The target was C9E9.15, an uncharacterized protein from the fission yeast Schizosaccharomyces pombe. The site was a stretch of beta sheet bordered by loops and a short helix.

Target sequence: MLVLFGQPENWHEQDFRAVDDRVRGGSSISHLTEEKDSDGKSRAKFWGTLDTKTLGGAGFCSQATNIKDRTWNLKEFKGIELDIAKSDSYKYTFIIKDCHQDWETSDEKSSLSYEYDFTPIYSKEDQVVSIPFSEFKPTYRGRPVEGAPELDVSKITQFSIMIRSFFNSQSGDYELVLNSIRAIPKNVPFTTHKMSNEKQRLFDDYEKEIAGGSWCICQ

Starting binder, an 87-residue helical miniprotein: MSKKENQILSEEDELLKKAVEEQIKGHLKKFEELAKQGKGEGLSKKYKEKWEDFLKNRDKMTIEEEIKSMIATTKLLHKKLEEVEKQ

Predicted starting complex, target first:
Amino acid sequence: MLVLFGQPENWHEQDFRAVDDRVRGGSSISHLTEEKDSDGKSRAKFWGTLDTKTLGGAGFCSQATNIKDRTWNLKEFKGIELDIAKSDSYKYTFIIKDCHQDWETSDEKSSLSYEYDFTPIYSKEDQVVSIPFSEFKPTYRGRPVEGAPELDVSKITQFSIMIRSFFNSQSGDYELVLNSIRAIPKNVPFTTHKMSNEKQRLFDDYEKEIAGGSWCICQ
Amino acid sequence: MSKKENQILSEEDELLKKAVEEQIKGHLKKFEELAKQGKGEGLSKKYKEKWEDFLKNRDKMTIEEEIKSMIATTKLLHKKLEEVEKQ
């Protein structure tokens, strides 16, 4: 496992910046704060308030890496591991940006984002979300995009964590505490993390059934 | 023709467009469901047509104009949906 952020190292709050809907008059707020667990180990709290009242049911807030000129080359890796110390049951999105020099864009200058939605479970024990790079979905200018290139893991420029409204399906105070974000080596089997991903899928299916599933059908 | 020439779409605006577009689509779906219950007759078709017209013409707007229009649209649909649900 390669440590991208967090344990056994410290988290550094200055490595992240808020990307919130407030720039266009929204009221959502995000923070990423470093704290210590009972053993004195560093962990990061992604927390704040997701507001949907101001923007007619819509809302988002996020924390993105803010490390000048930092890039990651993860070509020897196959995915991301999120080690979660504590969570509510909100749905979150993990986002990767890369640098595609050859991908043609319109007159607007924008970048591709590769996104993965997940819903952690509440637990007293750590939980792991394992995300193969192939499961990230490309978006461009806020929309799913057809024909996008595959995520170039050799030229990663940003990681971020977001909470959003999903059609006013969630709002309020949120908290996600991470022990670490790690890259999973190609020679490490996913089977050590399958149970956590399976539990995540079971809770996602349960949530969809309870909510009537309408928010997941909008695409 | 594109009014977005040389405009940089910020990360905040990318995420905002995603969240607001998801909300607009959700509103439209809800109006469709209500129409099946006999509520808000004609509104589902009306707002779908307006949204399709917006999609055809969004390239004629600046980024700021597009986003303001989308925010205004989702606020309008949210308010109208609440009114129809009370019928």

None of these binders was made or assayed, so all structures and outcomes are computed. Each variant was compared with the reference, the best design up to that point.

The first variant was L9I/Q23T. In the binder's opening loop, Leu9 touched target Arg141 and shared a backbone hydrogen bond with Lys109, while Gln23, in helix 1, met target Gly57, Ala58, Phe167 and Asn168. The pair was predicted to improve binding and became the reference. Ile9 kept only Arg141, and Thr23 only Gly57 and Ala58. A compact residue may suit this glycine-rich target loop, though either swap could have been responsible.

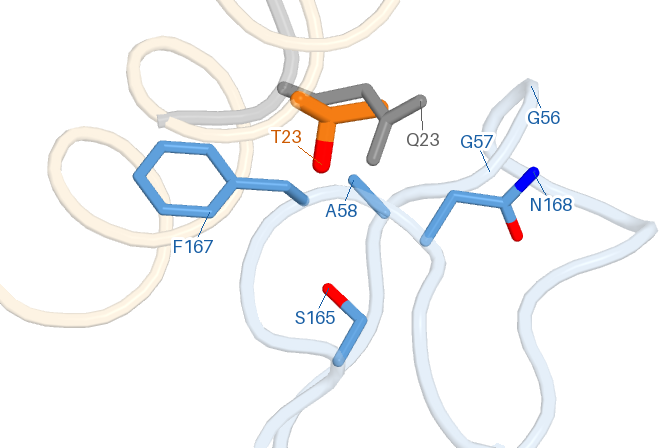
Q23T near target Gly57, Ala58 and Phe167, with the old side chain gray, the new one orange and target residues blue. The close-ups each come from a single predicted structure, whose polar contacts are dashed; some don't hold up in repeat predictions, and the text doesn't count them.

E5N/E22D changed Glu5, a loop residue without a steady partner, and Glu22 of helix 1, which formed a salt bridge with target Arg164 and touched Phe167. Predicted affinity was lower. Asn5 stayed free, and the shorter Asp22 lost the bridge and only grazed Phe167. A carboxylate that falls short of its partner may be a poor fit here.

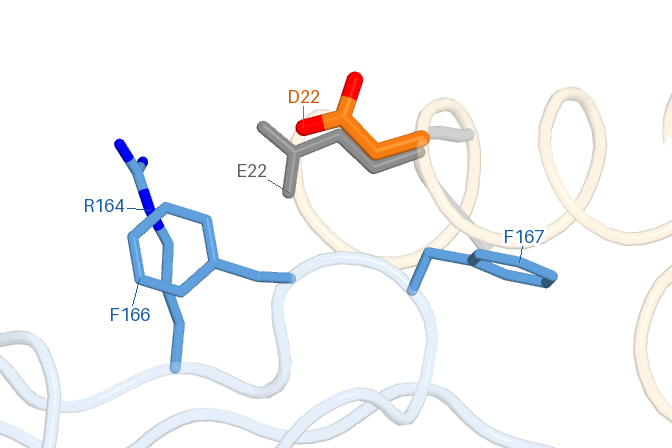
E22D beside target Arg164, Phe166 and Phe167.

L15M/T23I altered helix 1, where Leu15 rested on target Phe60 and Met162, and Thr23 on Gly57 and Ala58. The calculation disfavored it. Met15 kept the same partners, while Ile23 also reached target Ser165, Phe167 and Asn168, and binder Thr74 lost its hydrogen bond to target Gly56. Crowding at position 23 was one possible cause, and the more flexible methionine another.

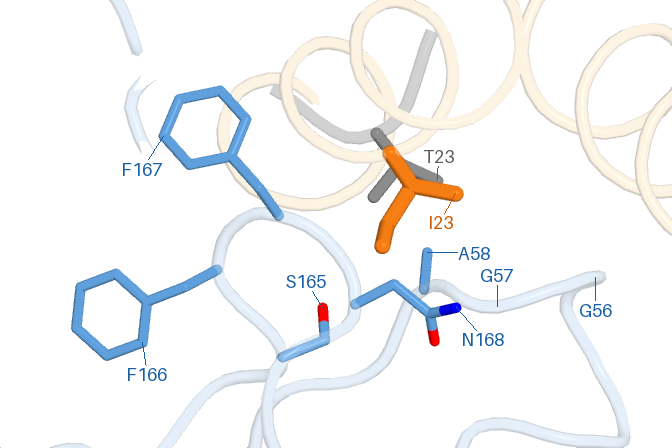
T23I among target Gly57, Ala58, Ser165, Phe167 and Asn168.

T74K replaced the helix 3 threonine that bonded to the backbone of target Gly56. The modelled interaction became far weaker. The binder could no longer be placed reliably, which suggested, without showing, that a long charged side chain did not fit against this loop.

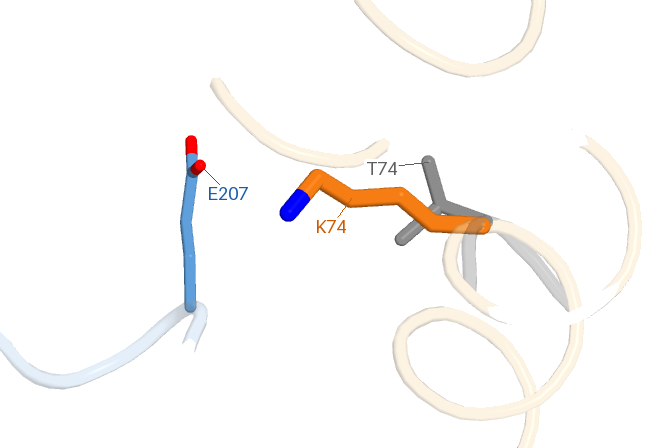
T74K with target Glu207, the old binder laid onto the new pose.

E22L/E33S exchanged Glu22, the partner of target Arg164, and Glu33, which had no steady contact farther along helix 1. Predicted affinity hardly moved, and the reference stayed. Leu22 brushed target Phe167 and Ile210, and Ser33 brushed Cys218. The Arg164 bridge thus looked dispensable, so its loss alone probably did not explain the aspartate variant.

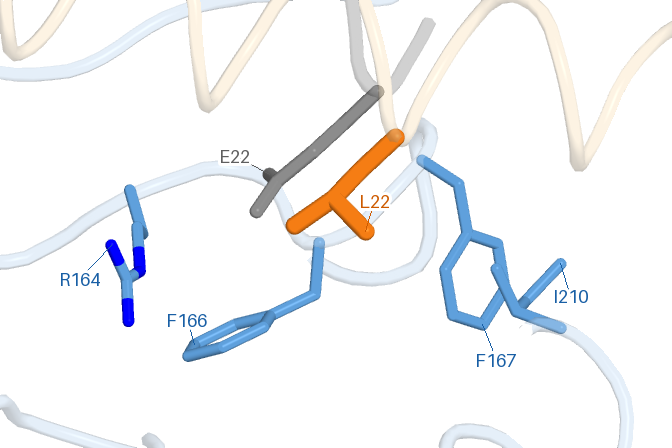
E22L near target Arg164, Phe167 and Ile210.

E11L replaced a helix 1 glutamate that paired with target Arg17, touched Val19 and hydrogen-bonded to Gln158. The calculation slightly favored the swap, and it was kept. Leu11 retained only Val19, a suitably nonpolar neighbor, while binder Glu12 took over the Arg17 bridge, perhaps offsetting the lost polar contacts.

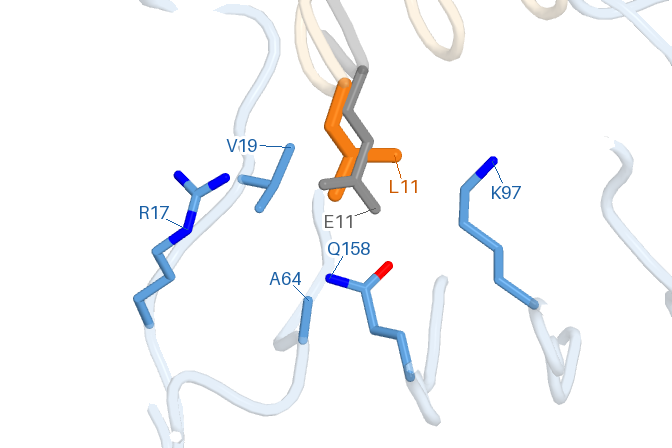
E11L with target Arg17, Val19 and Gln158.

I63V shortened a helix 3 residue that had no steady target contact. The modelled interaction was essentially unchanged, and the swap was not kept. Val63 only skimmed target Arg141, consistent with a peripheral position.

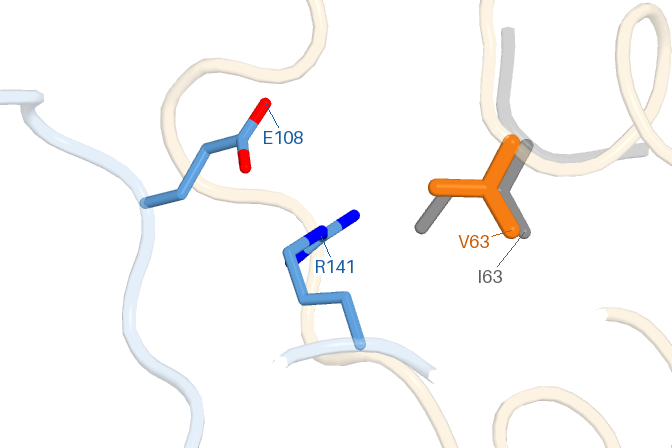
I63V near target Glu108 and Arg141.

E12Q neutralized the helix 1 glutamate that now paired with target Arg17 and lay against Val19 and Val23. It was predicted to impair binding. Gln12 kept both valine contacts but lost the bridge. Because the two side chains are similar in shape, charge probably mattered here, even though binder Glu5 picked up Arg17.

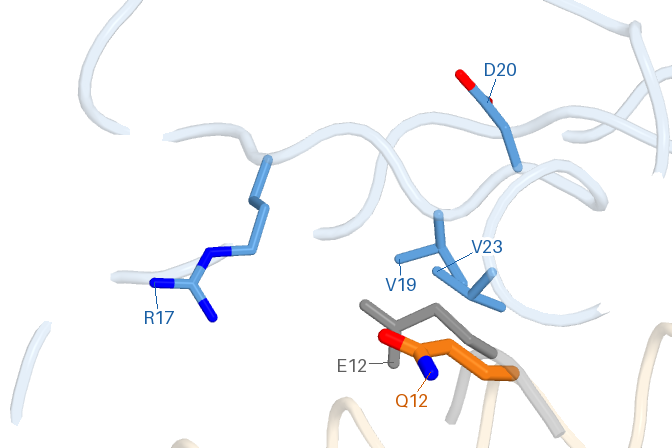
E12Q beside target Arg17, Val19 and Val23.

I8Q changed a loop residue in light contact with target Lys109. Predicted affinity stayed level, so Ile8 remained. Gln8 gained a hydrogen bond to the Lys109 backbone, but such a bond may merely replace one with water.

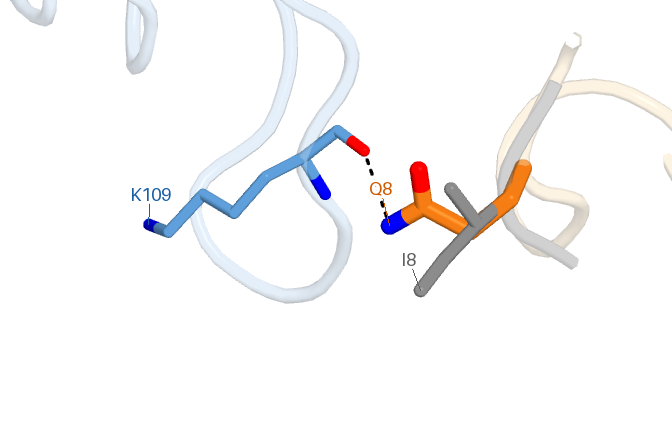
I8Q next to target Lys109.

T23F put an aromatic ring where threonine met target Gly57 and Ala58. The calculation strongly disfavored it. Phe23 added target Gly56, Phe167 and Asn168, but binder Val20 lost Ala58 and binder Glu22 lost Phe167. As with isoleucine, more contact accompanied a poorer result, suggesting that bulk here disturbed the neighboring packing.

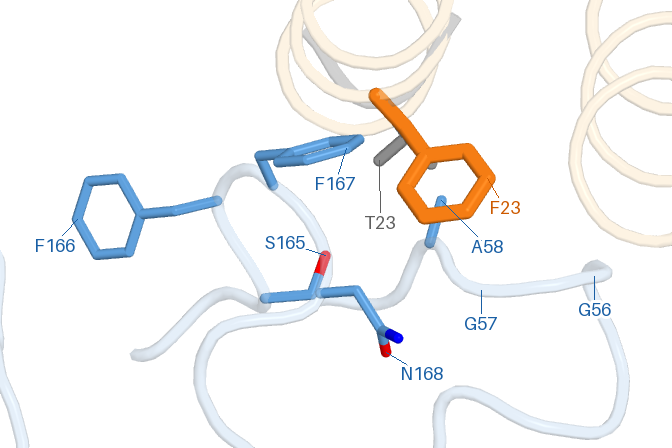
T23F among target Gly56, Gly57, Ala58, Phe167 and Asn168.

L11E/E64D restored glutamate where Leu11 touched target Val19, and shortened Glu64, a helix 3 partner of target Arg24. The calculation showed no clear preference, and the reference stood. Asp64 held its salt bridge, while Glu11 regained target Gln158 and took Arg17 back from binder Glu12. This fitted leucine having only a small advantage.

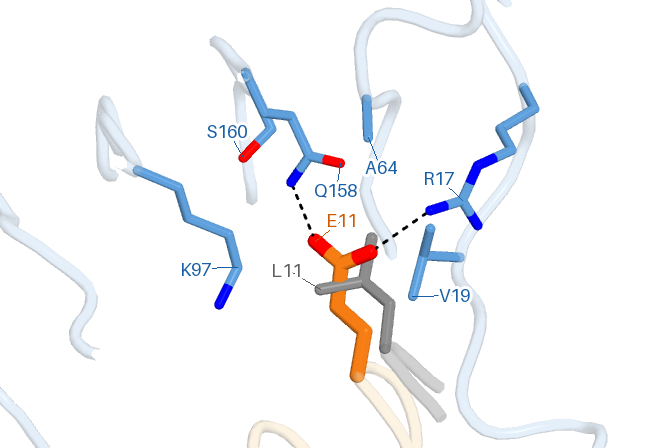
L11E with target Arg17, Val19, Lys97 and Gln158.

K17L/H27Y changed two helix 1 residues: Lys17 grazed target Arg141, and His27 hydrogen-bonded to the target's Gly56 backbone. Predicted affinity was slightly higher, and both swaps were carried forward. Leu17 remained marginal, whereas Tyr27 kept the bond and settled against Gly56 and Phe167. Binder Thr74 shifted its hydrogen bond to the backbone of target Leu55. The larger ring plausibly helped, though it was not tried alone.

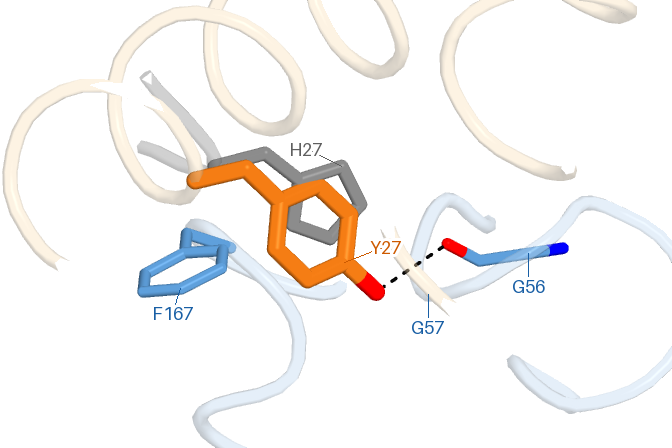
H27Y beside target Gly56, Gly57 and Phe167.

G26K/H78R replaced Gly26 of helix 1, which just reached target Phe167, and His78 of helix 3, which rested on target Gly56. The modelled interaction weakened. Both new residues kept those neighbors, and Lys26 and Arg78 bonded to the backbones of target Phe167 and Thr52, respectively. However, binder Tyr27 and Thr74 lost packing contacts, which may have outweighed the new bonds.

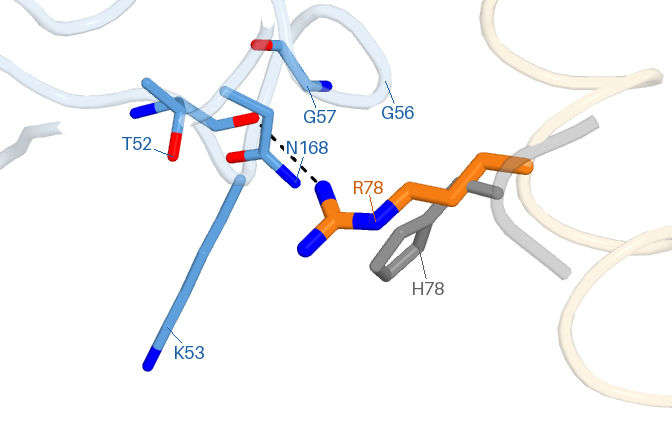
H78R near target Thr52 and Gly56.

K18Y/G26Y again changed the glycine near target Phe167, along with Lys18 of helix 1, which paired with target Glu115 and lay against Gly142, Met162 and Arg164. Predicted affinity was much lower. Tyr18 gained target Pro144 but lost Glu115 and Met162, while Tyr26 met target Phe167, Tyr206 and Ile210. The missing lysine, bulk at position 26, or both could have been responsible.

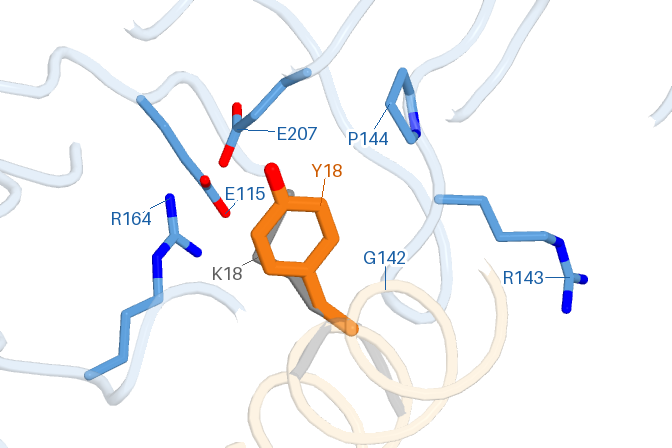
K18Y with target Glu115, Gly142, Pro144 and Arg164, the old binder laid onto the new pose.

K4D reversed the charge of a loop residue that brushed target Arg141. Predicted binding was about the same, and Lys4 stayed. Asp4 found no steady partner, suggesting that this position contributed little.

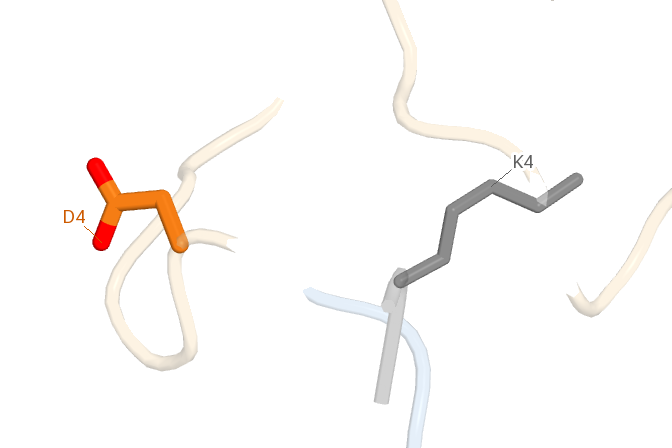
K4D, with the old binder laid onto the new pose and no target residue near enough to draw.

E14H replaced the helix 1 glutamate that paired with target Lys97. The calculation was indifferent, so the swap was dropped. His14 hydrogen-bonded to target Glu115 and Thr139 and to the backbones of Arg141 and Gly142, apparently an even trade for the salt bridge and contacts lost elsewhere.

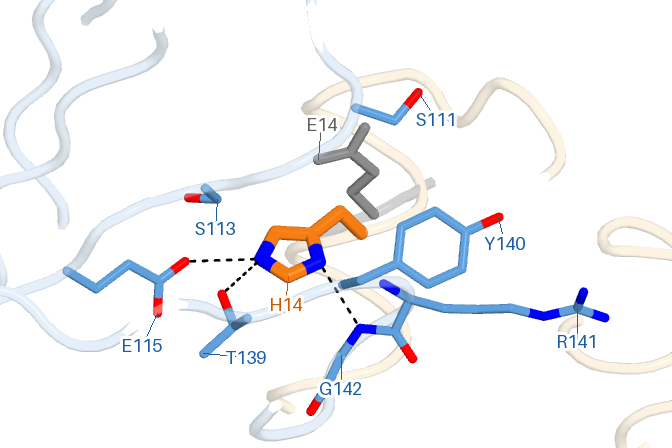
E14H among target Glu115, Thr139, Arg141 and Gly142.

W51Y/R58Y altered helix 2, where Trp51 had no steady target contact and Arg58 lay against the like-charged target Arg143. The modelled interaction held steady, and neither swap was kept. Tyr51 skimmed Arg143, and Tyr58 skimmed target Glu108 and Arg141. Relief from repulsion may have balanced the lost packing.

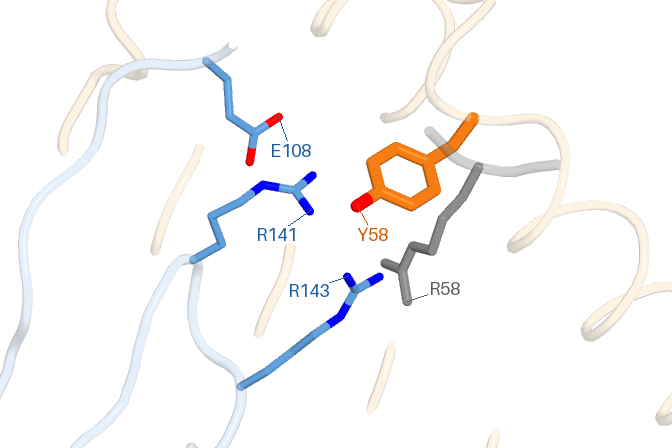
R58Y near target Glu108, Arg141 and Arg143.

E12Y/E64W replaced the glutamates paired with target Arg17 and Arg24, respectively. It was predicted to impair binding. Tyr12 bonded to the backbone of target Ala18 and touched Val19, Val23 and Arg24, while Trp64 made no steady contact. Losing the salt bridges was the likely cost, in keeping with E12Q.

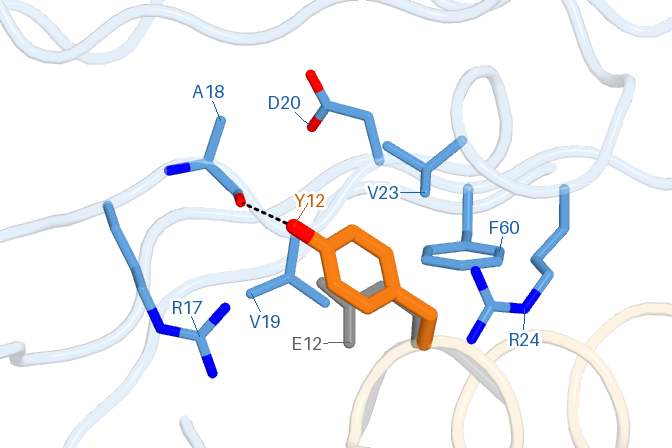
E12Y with target Arg17, Ala18, Val19, Val23 and Arg24.

The best design overall carried L9I/E11L/K17L/Q23T/H27Y, and the calculation favored it over the start by a wide margin, with a confidently modelled interface.

Final sequence: MSKKENQIISLEDELLLKAVEETIKGYLKKFEELAKQGKGEGLSKKYKEKWEDFLKNRDKMTIEEEIKSMIATTKLLHKKLEEVEKQ

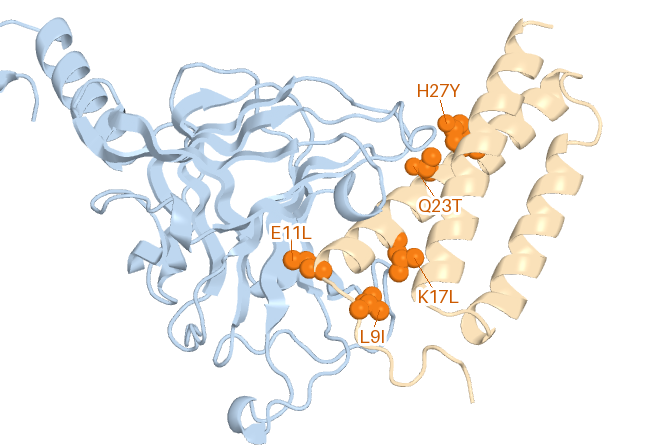
The final complex, with the target pale blue, the binder pale orange and side chains that differ from the start as orange spheres.

For this target, the predictions favored a binder whose first helix laid nonpolar Leu15, Leu16 and Ala19 over the patch formed by target Phe60 and Met162. Complementary charges surrounded it: binder Glu12 faced target Arg17, binder Asp13 and Glu64 faced Arg24, and binder Lys18 faced Glu115. The acid at position 12 had the clearest support, whereas those at 11, 14 and 22 could be replaced. Against the target loop from Leu55 to Ala58, the favored arrangement had compact threonines at binder positions 23 and 74, with an aromatic hydrogen-bond donor at 27.

The predictions argued against bulk at binder position 23, lysine at 74 and loss of charge at 12. Less certainly, because those swaps came in pairs, they disfavored tyrosine at 18, aspartate at 22, large residues at 26 and arginine at 78. Added contacts alone were a poor guide to predicted affinity, especially when neighboring residues lost theirs.